Mutating a helical minibinder against YafP

The target is YafP, a putative bacterial N-acetyltransferase: MKLRNYQSSDVQEIAQLFYDTIHTVNLKDYTQEQVDAWATGHIDLEAWDQSFLDHHSVVVVEDDKIIGFGDMDKTGYLDRLFVHKDHQGRGVATMICDALEAPISGPLTTHASITARPFFEKRGYHVVKQQQVVRRGVYLTNFVMKKEVS

The starting design is an 84-residue minibinder: MTLEELRRFAEEAKAELKEAWRRRPEVSLRILYEMINDLVEMYEEGGSEEAVFRYFEEATEQYGEVDPALVARIRERLVALVRR

Structure prediction before any mutation:
Amino acid sequence: MKLRNYQSSDVQEIAQLFYDTIHTVNLKDYTQEQVDAWATGHIDLEAWDQSFLDHHSVVVVEDDKIIGFGDMDKTGYLDRLFVHKDHQGRGVATMICDALEAPISGPLTTHASITARPFFEKRGYHVVKQQQVVRRGVYLTNFVMKKEVS
Amino acid sequence: MTLEELRRFAEEAKAELKEAWRRRPEVSLRILYEMINDLVEMYEEGGSEEAVFRYFEEATEQYGEVDPALVARIRERLVALVRR
Repeated sequence: MKLRNYQSSDVQEIAQLFYDTIHTVNLKDYTQEQVDAWATGHIDLEAWDQSFLDHHSVVVVEDDKIIGFGDMDKTGYLDRLFVHKDHQGRGVATMICDALEAPISGPLTTHASITARPFFEKRGYHVVKQQQVVRRGVYLTNFVMKKEVS
Repeated sequence: MTLEELRRFAEEAKAELKEAWRRRPEVSLRILYEMINDLVEMYEEGGSEEAVFRYFEEATEQYGEVDPALVARIRERLVALVRR
């Protein structure tokens, strides 16, 4: 498997990966109502493409298929991190985070799902606070997490 | 309000949010942009005006500090449609 930079032609495959992962992997920690509100299957692809182009954004590819993606803004905020439902536990998220974190000299932050929190803890992030965020009138728990530069 | 009125509101609000994003690419602006799309979809799916407005208020309470003046202007236009 190979890591490369995001390109605009990736956005539709990424949107499908996002939907599929949330509706399978994240369903173990969220209700059906919560995953439906989080990932509706209707993503504004132009807006998503622009957001990835404005961030440091990477994909992991195997057999001409995107199996993971992530993006980080210029301040060190990790915005999105998703691994294809059939490629969990293969070090894909680690590859992505190593690439996105490496150029950042300041603190790293993210808003981690219940599902992702243990992964970020193993990377040295700690929970700053638990919060409820609203999507389509449905509240979901996530965690503000921070990793200090040592 | 009609679905057409809400769609017109949404296109105007999204254009303003995209312009704010170009100046300052804050994640809260993208989240607000996504919320605007959600309002239209909720209404298309049979949601009430009350549910649409409530979600707008909840989301802007969480993310609106990024640009309070812009959020206030967008809110005024939505209030006008809901309170006809």

The site on YafP has an acidic side, with D44, D54 and D79 near W48, Y77 and R80, and a stretch from Q132 to Y139 that carries the positive charges of R135 and R136. Binder helix 2 spans both, with V27, R30, Y33 and N37 facing the acidic side and E34, D38, E41 and E45 pairing with R135 or R136. Helix 1 contributes W21, and helix 3 lays Y55, E58 and Q62 along the second stretch.

Every structure and outcome here is computed, and none has been tested experimentally. Each step mutates the working design, the best sequence so far.

Step 1, M42Q/E58L, is predicted to be strongly deleterious. Binder M42 rests against target R136, and E58 hydrogen-bonds to target Y139. Glutamine makes the first contact more polar, and leucine cannot form that hydrogen bond. The variant has no reliable placement on the target, and either mutation could be responsible.

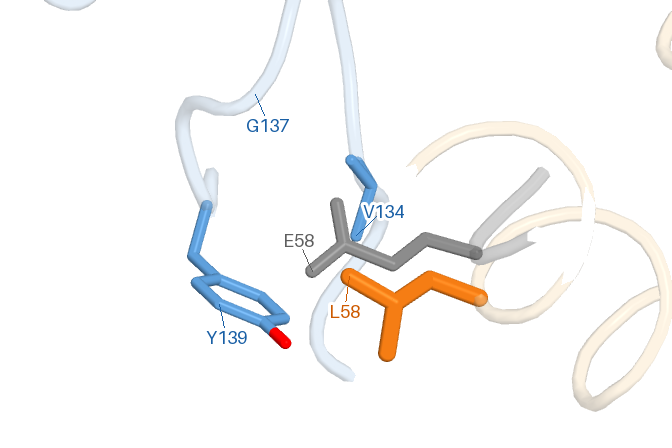
E58L near target V134, G137 and Y139, with the old side chain gray, the new one orange and target residues blue. These views use one predicted model apiece and draw its polar contacts as dashes; the discussion ignores those that don't recur across predictions.

With R30K/A59K in step 2, predicted affinity decreases sharply. Binder R30 forms a salt bridge with target D79, while A59 only grazes target V134. Lysine keeps arginine's charge but lacks its flat, forked tip, and at 59 it adds bulk and charge beside a nonpolar residue. No dependable complex emerges to show which matters.

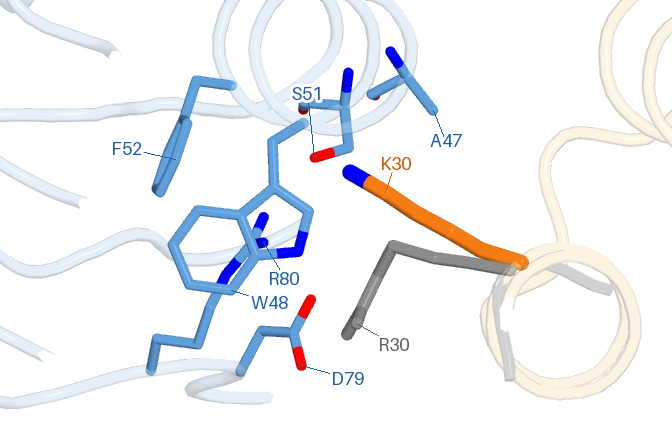
R30K, overlaid on the earlier pose, near target W48, S51, D79 and R80.

Step 3 brings K18R/Y63F, and predicted affinity again decreases greatly. Binder K18 has no lasting contact with the target, and Y63 only brushes target V133. Both mutations are conservative, yet the binding mode becomes uncertain. The contacts do not explain this.

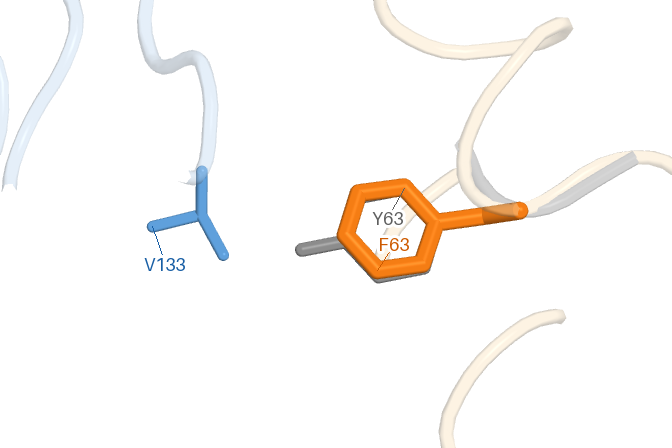
Y63F, overlaid on the earlier pose, beside target V133.

In step 4, E34R is predicted to be strongly deleterious. Binder E34 hydrogen-bonds to target W48 and pairs with target R135. Arginine cannot accept that bond and puts a positive charge beside another, plausibly explaining why the variant finds no convincing fit.

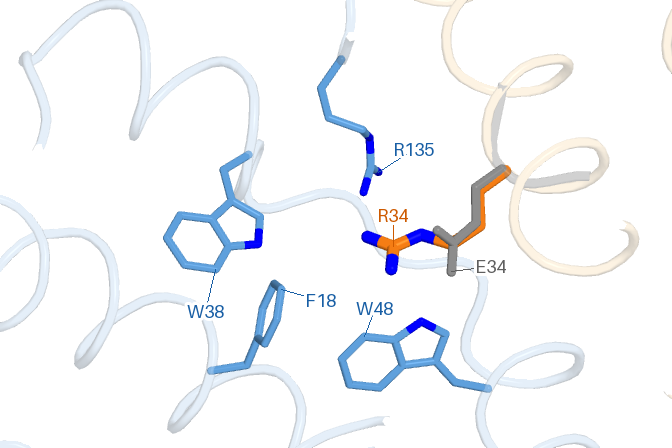
E34R, overlaid on the earlier pose, with target F18, W38, W48 and R135.

K18S/D38E, in step 5, gives a large decrease in predicted affinity. Binder K18 lies off the interface, whereas D38 forms a salt bridge with target R136. Glutamate's extra carbon may misplace the charge, but there is no trustworthy complex to inspect, and the serine could also contribute.

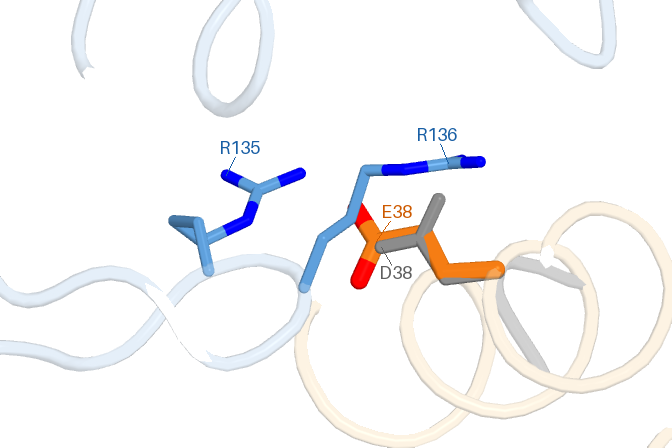
D38E, overlaid on the earlier pose, beside target R135 and R136.

Step 6, W21Y/R30Y, is predicted to be deleterious. Originally, binder W21 lies against target S51 and D54, hydrogen-bonding to the latter, and R30 pairs with target D79. The variant docks differently: Y21 hydrogen-bonds to target H56 and the backbone of A99, while Y30 sits against target L3, D98, A99 and A102. Removing the original contacts may leave too little to hold the binder at its first site.

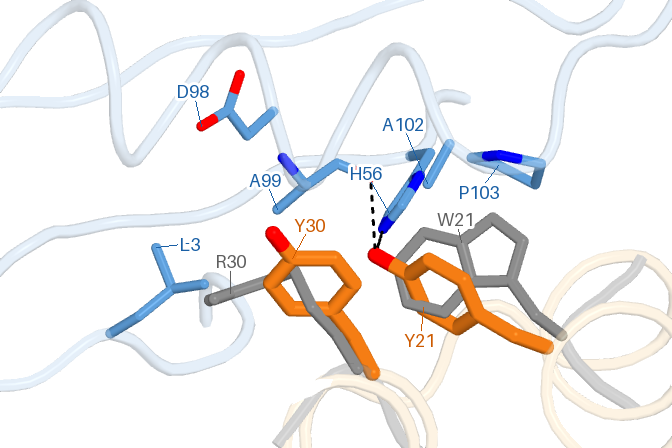
W21Y/R30Y, with the old binder overlaid on the new pose, near target L3, H56, D98, A99, A102 and P103.

Step 7 is E45S, and predicted affinity decreases steeply. Binder E45 is among the helix 2 acids surrounding target R136. Serine is short, uncharged and less favorable in a helix, and the variant cannot be placed with confidence. The neighboring acids apparently do not compensate.

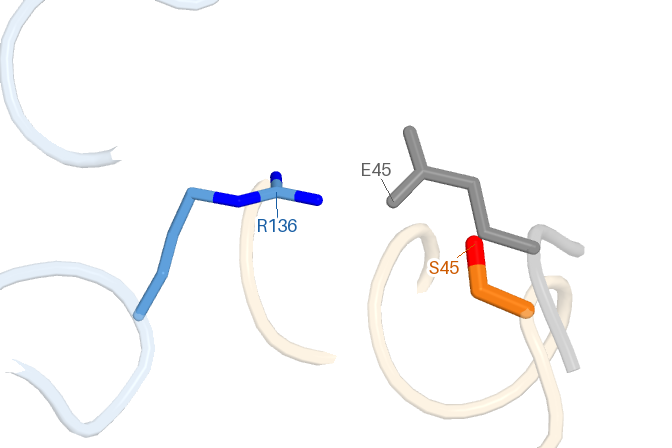
E45S beside target R136.

In step 8, E41Q/Q62Y is predicted to be highly deleterious. Binder E41 gives up its salt bridge to target R136, with Q41 lying against target H42 instead, and binder D38 also loses its bridge to R136. Q62's hydrogen bonds to the target backbone at Q132 and V134 give way to a tyrosine resting on Q131. Binder Y63 settles against target V133, but the new packing seems a poor trade for the polar contacts.

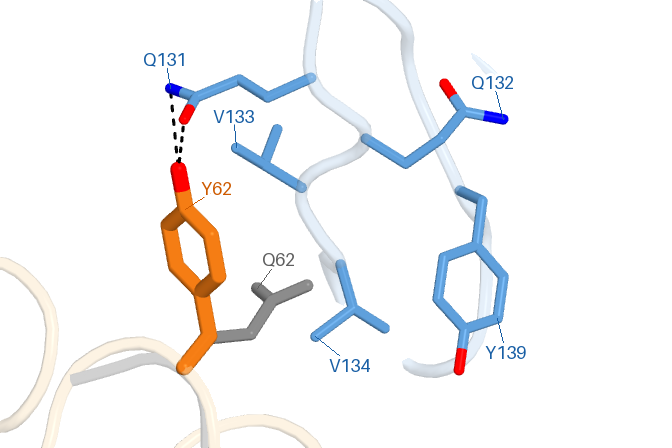
Q62Y with target Q131, Q132, V133, V134 and Y139.

E34D, in step 9, decreases predicted affinity greatly. Aspartate keeps the charge but is one carbon shorter, and no reliable complex results. Taken with E34R, this suggests that the position needs both an acid and enough reach to meet target W48 and R135.

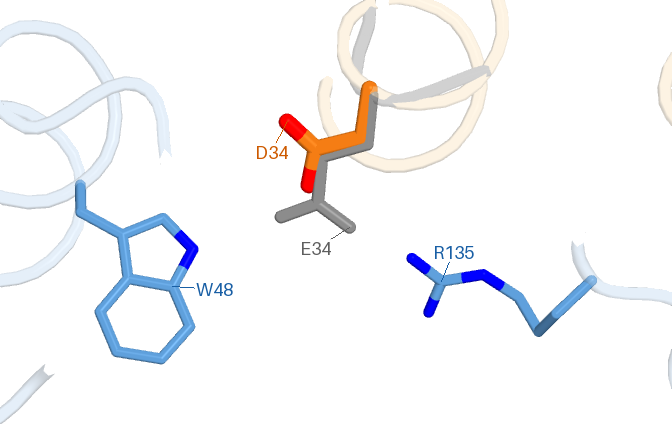
E34D, overlaid on the earlier pose, near target W48 and R135.

Step 10, V27P, is predicted to be deleterious. Near the start of helix 2, binder V27 sits against target Y77 and D79, and proline keeps only the Y77 contact. Binder D38 gains a salt bridge to target R135, but the lost contact or proline's rigid backbone may cost more.

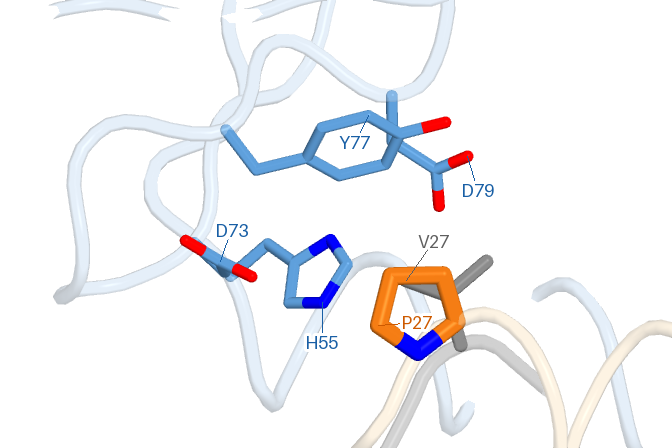
V27P among target H55, D73, Y77 and D79.

With V27T/R54K in step 11, predicted affinity increases. Threonine has nearly valine's shape, so it stays against target Y77 and D79 while its hydroxyl adds a hydrogen bond to D79. The backbone of binder P25 also gains a hydrogen bond to target H55. Binder position 54 makes no steady contact before or after, so V27T is the likelier cause, though it is not tested alone. Both mutations enter the working design.

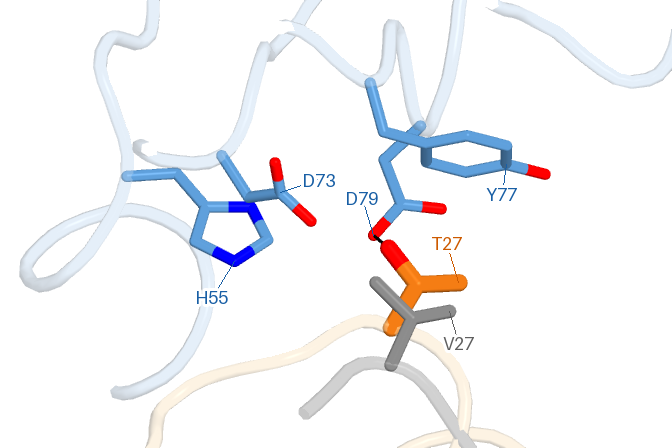
V27T among target H55, D73, Y77 and D79.

Step 12 applies E34R to this new background, where it is predicted to be strongly deleterious. This time the complex can be read: binder R34 lies against target R135, replacing a salt bridge with adjacent positive charges. Binder W21 also loses its packing against target D54 and H55, and P25 its bond to H55, suggesting that the disturbance spreads across the interface.

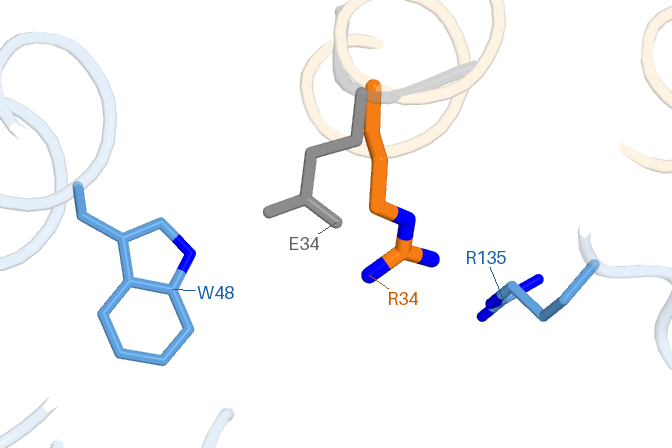
E34R beside target W48 and R135.

In step 13, E45M/Y63F decreases predicted affinity. Methionine abandons E45's salt bridge to target R136, while F63 lies against target H111 where tyrosine brushed V133. Binder T27 shifts its hydrogen bonding from target D79 to D73, and binder Y33 and Y55 lose their bonds to the target. The missing charge fits the E45S result, but Y63F also appeared in a deleterious pair, so the cause remains open.

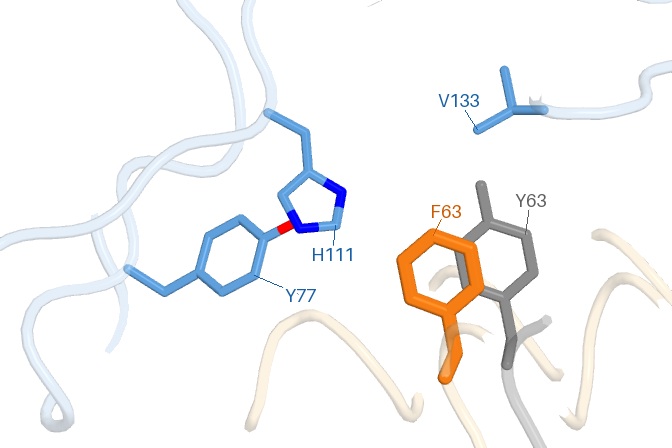
Y63F near target Y77, H111 and V133.

N37Y, in step 14, is predicted to be deleterious. In the working design, binder N37 only skims target D44, whereas tyrosine presses against both H42 and D44. More contact brings no benefit here, and the contacts alone do not say why.

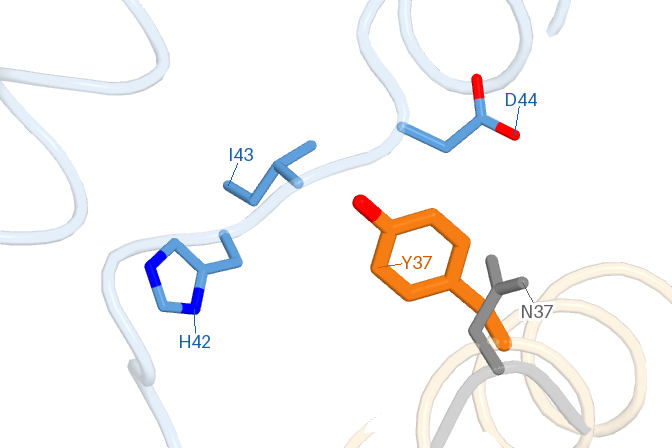
N37Y beside target H42, I43 and D44.

Step 15 makes W21N, and predicted affinity decreases. The binder's tryptophan covers target S51, D54 and H55 and hydrogen-bonds to D54, which asparagine hardly reaches. Binder P25, T27 and R30 lose contacts as well, so the large ring probably helps seat this whole end of the interface.

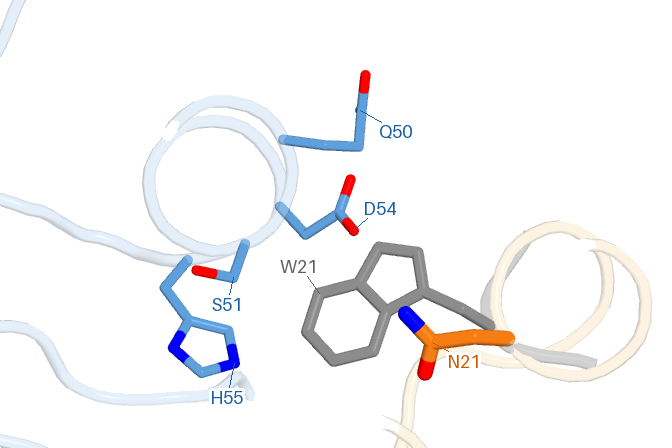
W21N near target Q50, S51, D54 and H55.

Step 16, G47H, is predicted to be beneficial. The position is in a binder loop, and neither residue makes lasting contact with the target, so contacts do not explain the gain. Replacing a flexible glycine might steady the link between helices 2 and 3. H47 joins the working design.

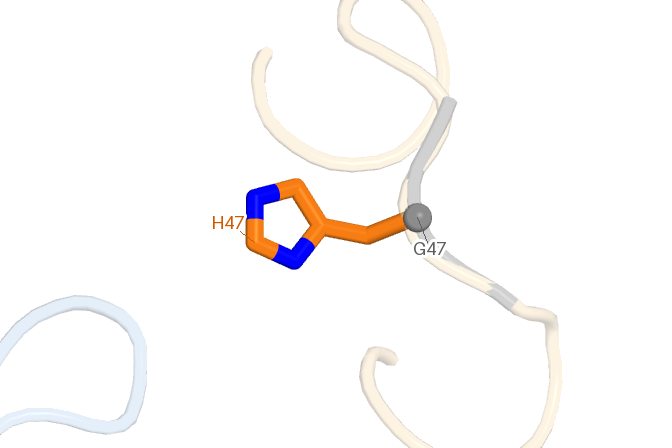
G47H, with no target residue close enough to be drawn.

With Y33L/D38E in step 17, predicted affinity decreases. Binder Y33 hydrogen-bonds to target D44 and leans on target A47, and leucine does neither. E38 still touches target R136, but its salt bridge moves to R135. Binder W21 also slips from target D54 and H55 toward Q50. Either mutation could account for the loss.

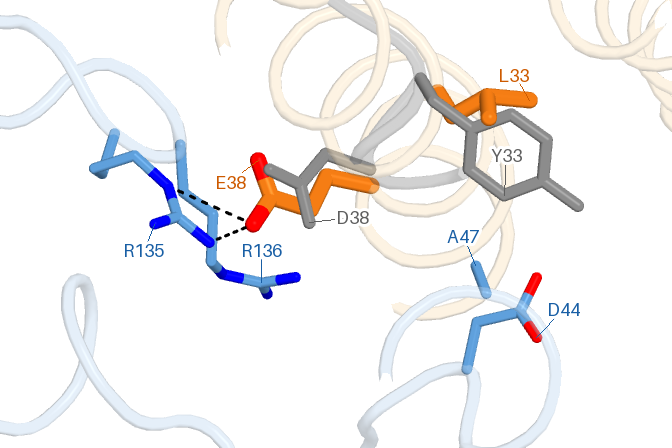
Y33L/D38E with target D44, A47, R135 and R136.

In step 18, Y55E increases predicted affinity. Like the tyrosine, binder E55 lies along target V134, R135 and R136 and hydrogen-bonds to the R136 backbone, but it adds a bond to the G137 backbone. A carboxylate suits backbone NH groups, and the nearby arginines probably favor its charge. Elsewhere, binder D38 gains a salt bridge to target R135, and R30 settles against target S51 and D79. Binder T27 loses its bond to D79, and Q62 its hold on target V133 and V134, but the balance is favorable and E55 is kept.

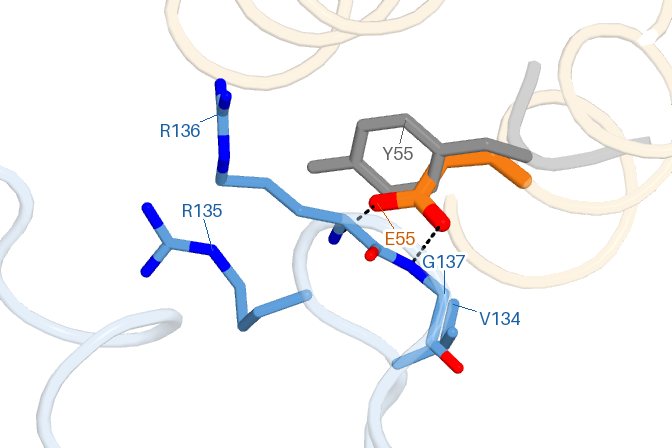
Y55E along target V134, R135, R136 and G137.

Step 19, E41K/E45M, is predicted to be strongly deleterious. Both binder glutamates form salt bridges with target R136, and the mutations reverse one charge and erase the other. No credible complex remains, consistent with that arginine needing acidic partners.

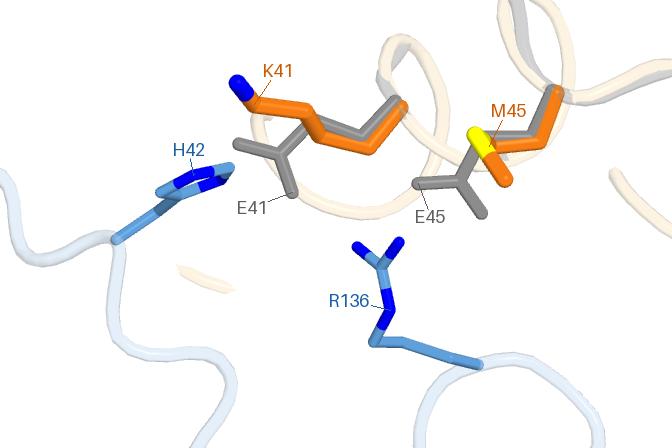
E41K/E45M, overlaid on the earlier pose, near target H42 and R136.

The best design overall comes from step 18 and carries V27T/G47H/R54K/Y55E. Its interface is modelled with confidence, and its predicted affinity is far above that of the start. Its sequence is: MTLEELRRFAEEAKAELKEAWRRRPETSLRILYEMINDLVEMYEEGHSEEAVFKEFEEATEQYGEVDPALVARIRERLVALVRR

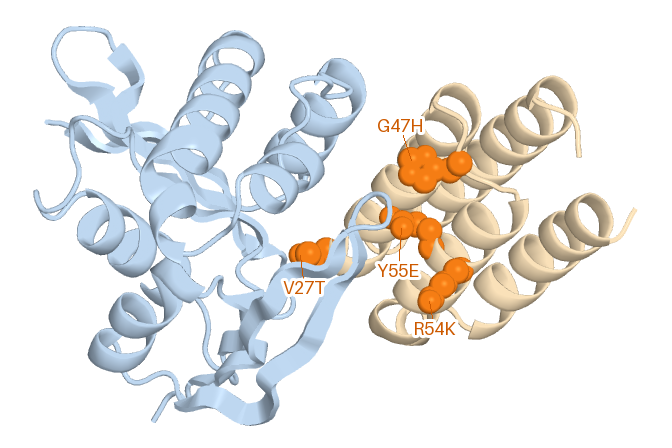
The final complex, with the target pale blue, the binder pale orange and side chains that differ from the start as orange spheres.

Above all, the predictions favor a binder that surrounds target R135 and R136 with acids: D38, E41 and E45 for salt bridges, and E55 to engage the target backbone at R136 and G137. Binder position 34 favors glutamate, which still hydrogen-bonds to target W48 in the final design, over both the shorter aspartate and the positive arginine. Binder E58 and Q62 add hydrogen bonds to target Y139 and the Q132 backbone, though neither is mutated alone.

On the acidic side, the predictions favor a large ring at binder position 21, with tryptophan covering target S51, D54 and H55, and a small branched residue at 27, where threonine touches target Y77 and D79 and ends up bonded to D73. Binder R30 supplies a positive charge for target D79, and Y33 a hydroxyl for target D44, although the evidence for these and for the threonine comes from paired mutations. Away from the interface, histidine is preferred to glycine at binder position 47.

The changes to avoid, by these predictions, are removing or reversing the negative charges facing the target's R135 and R136, shortening binder W21 or E34, placing proline at 27 or tyrosine at 37, and trading hydrogen bonds and salt bridges for packing alone.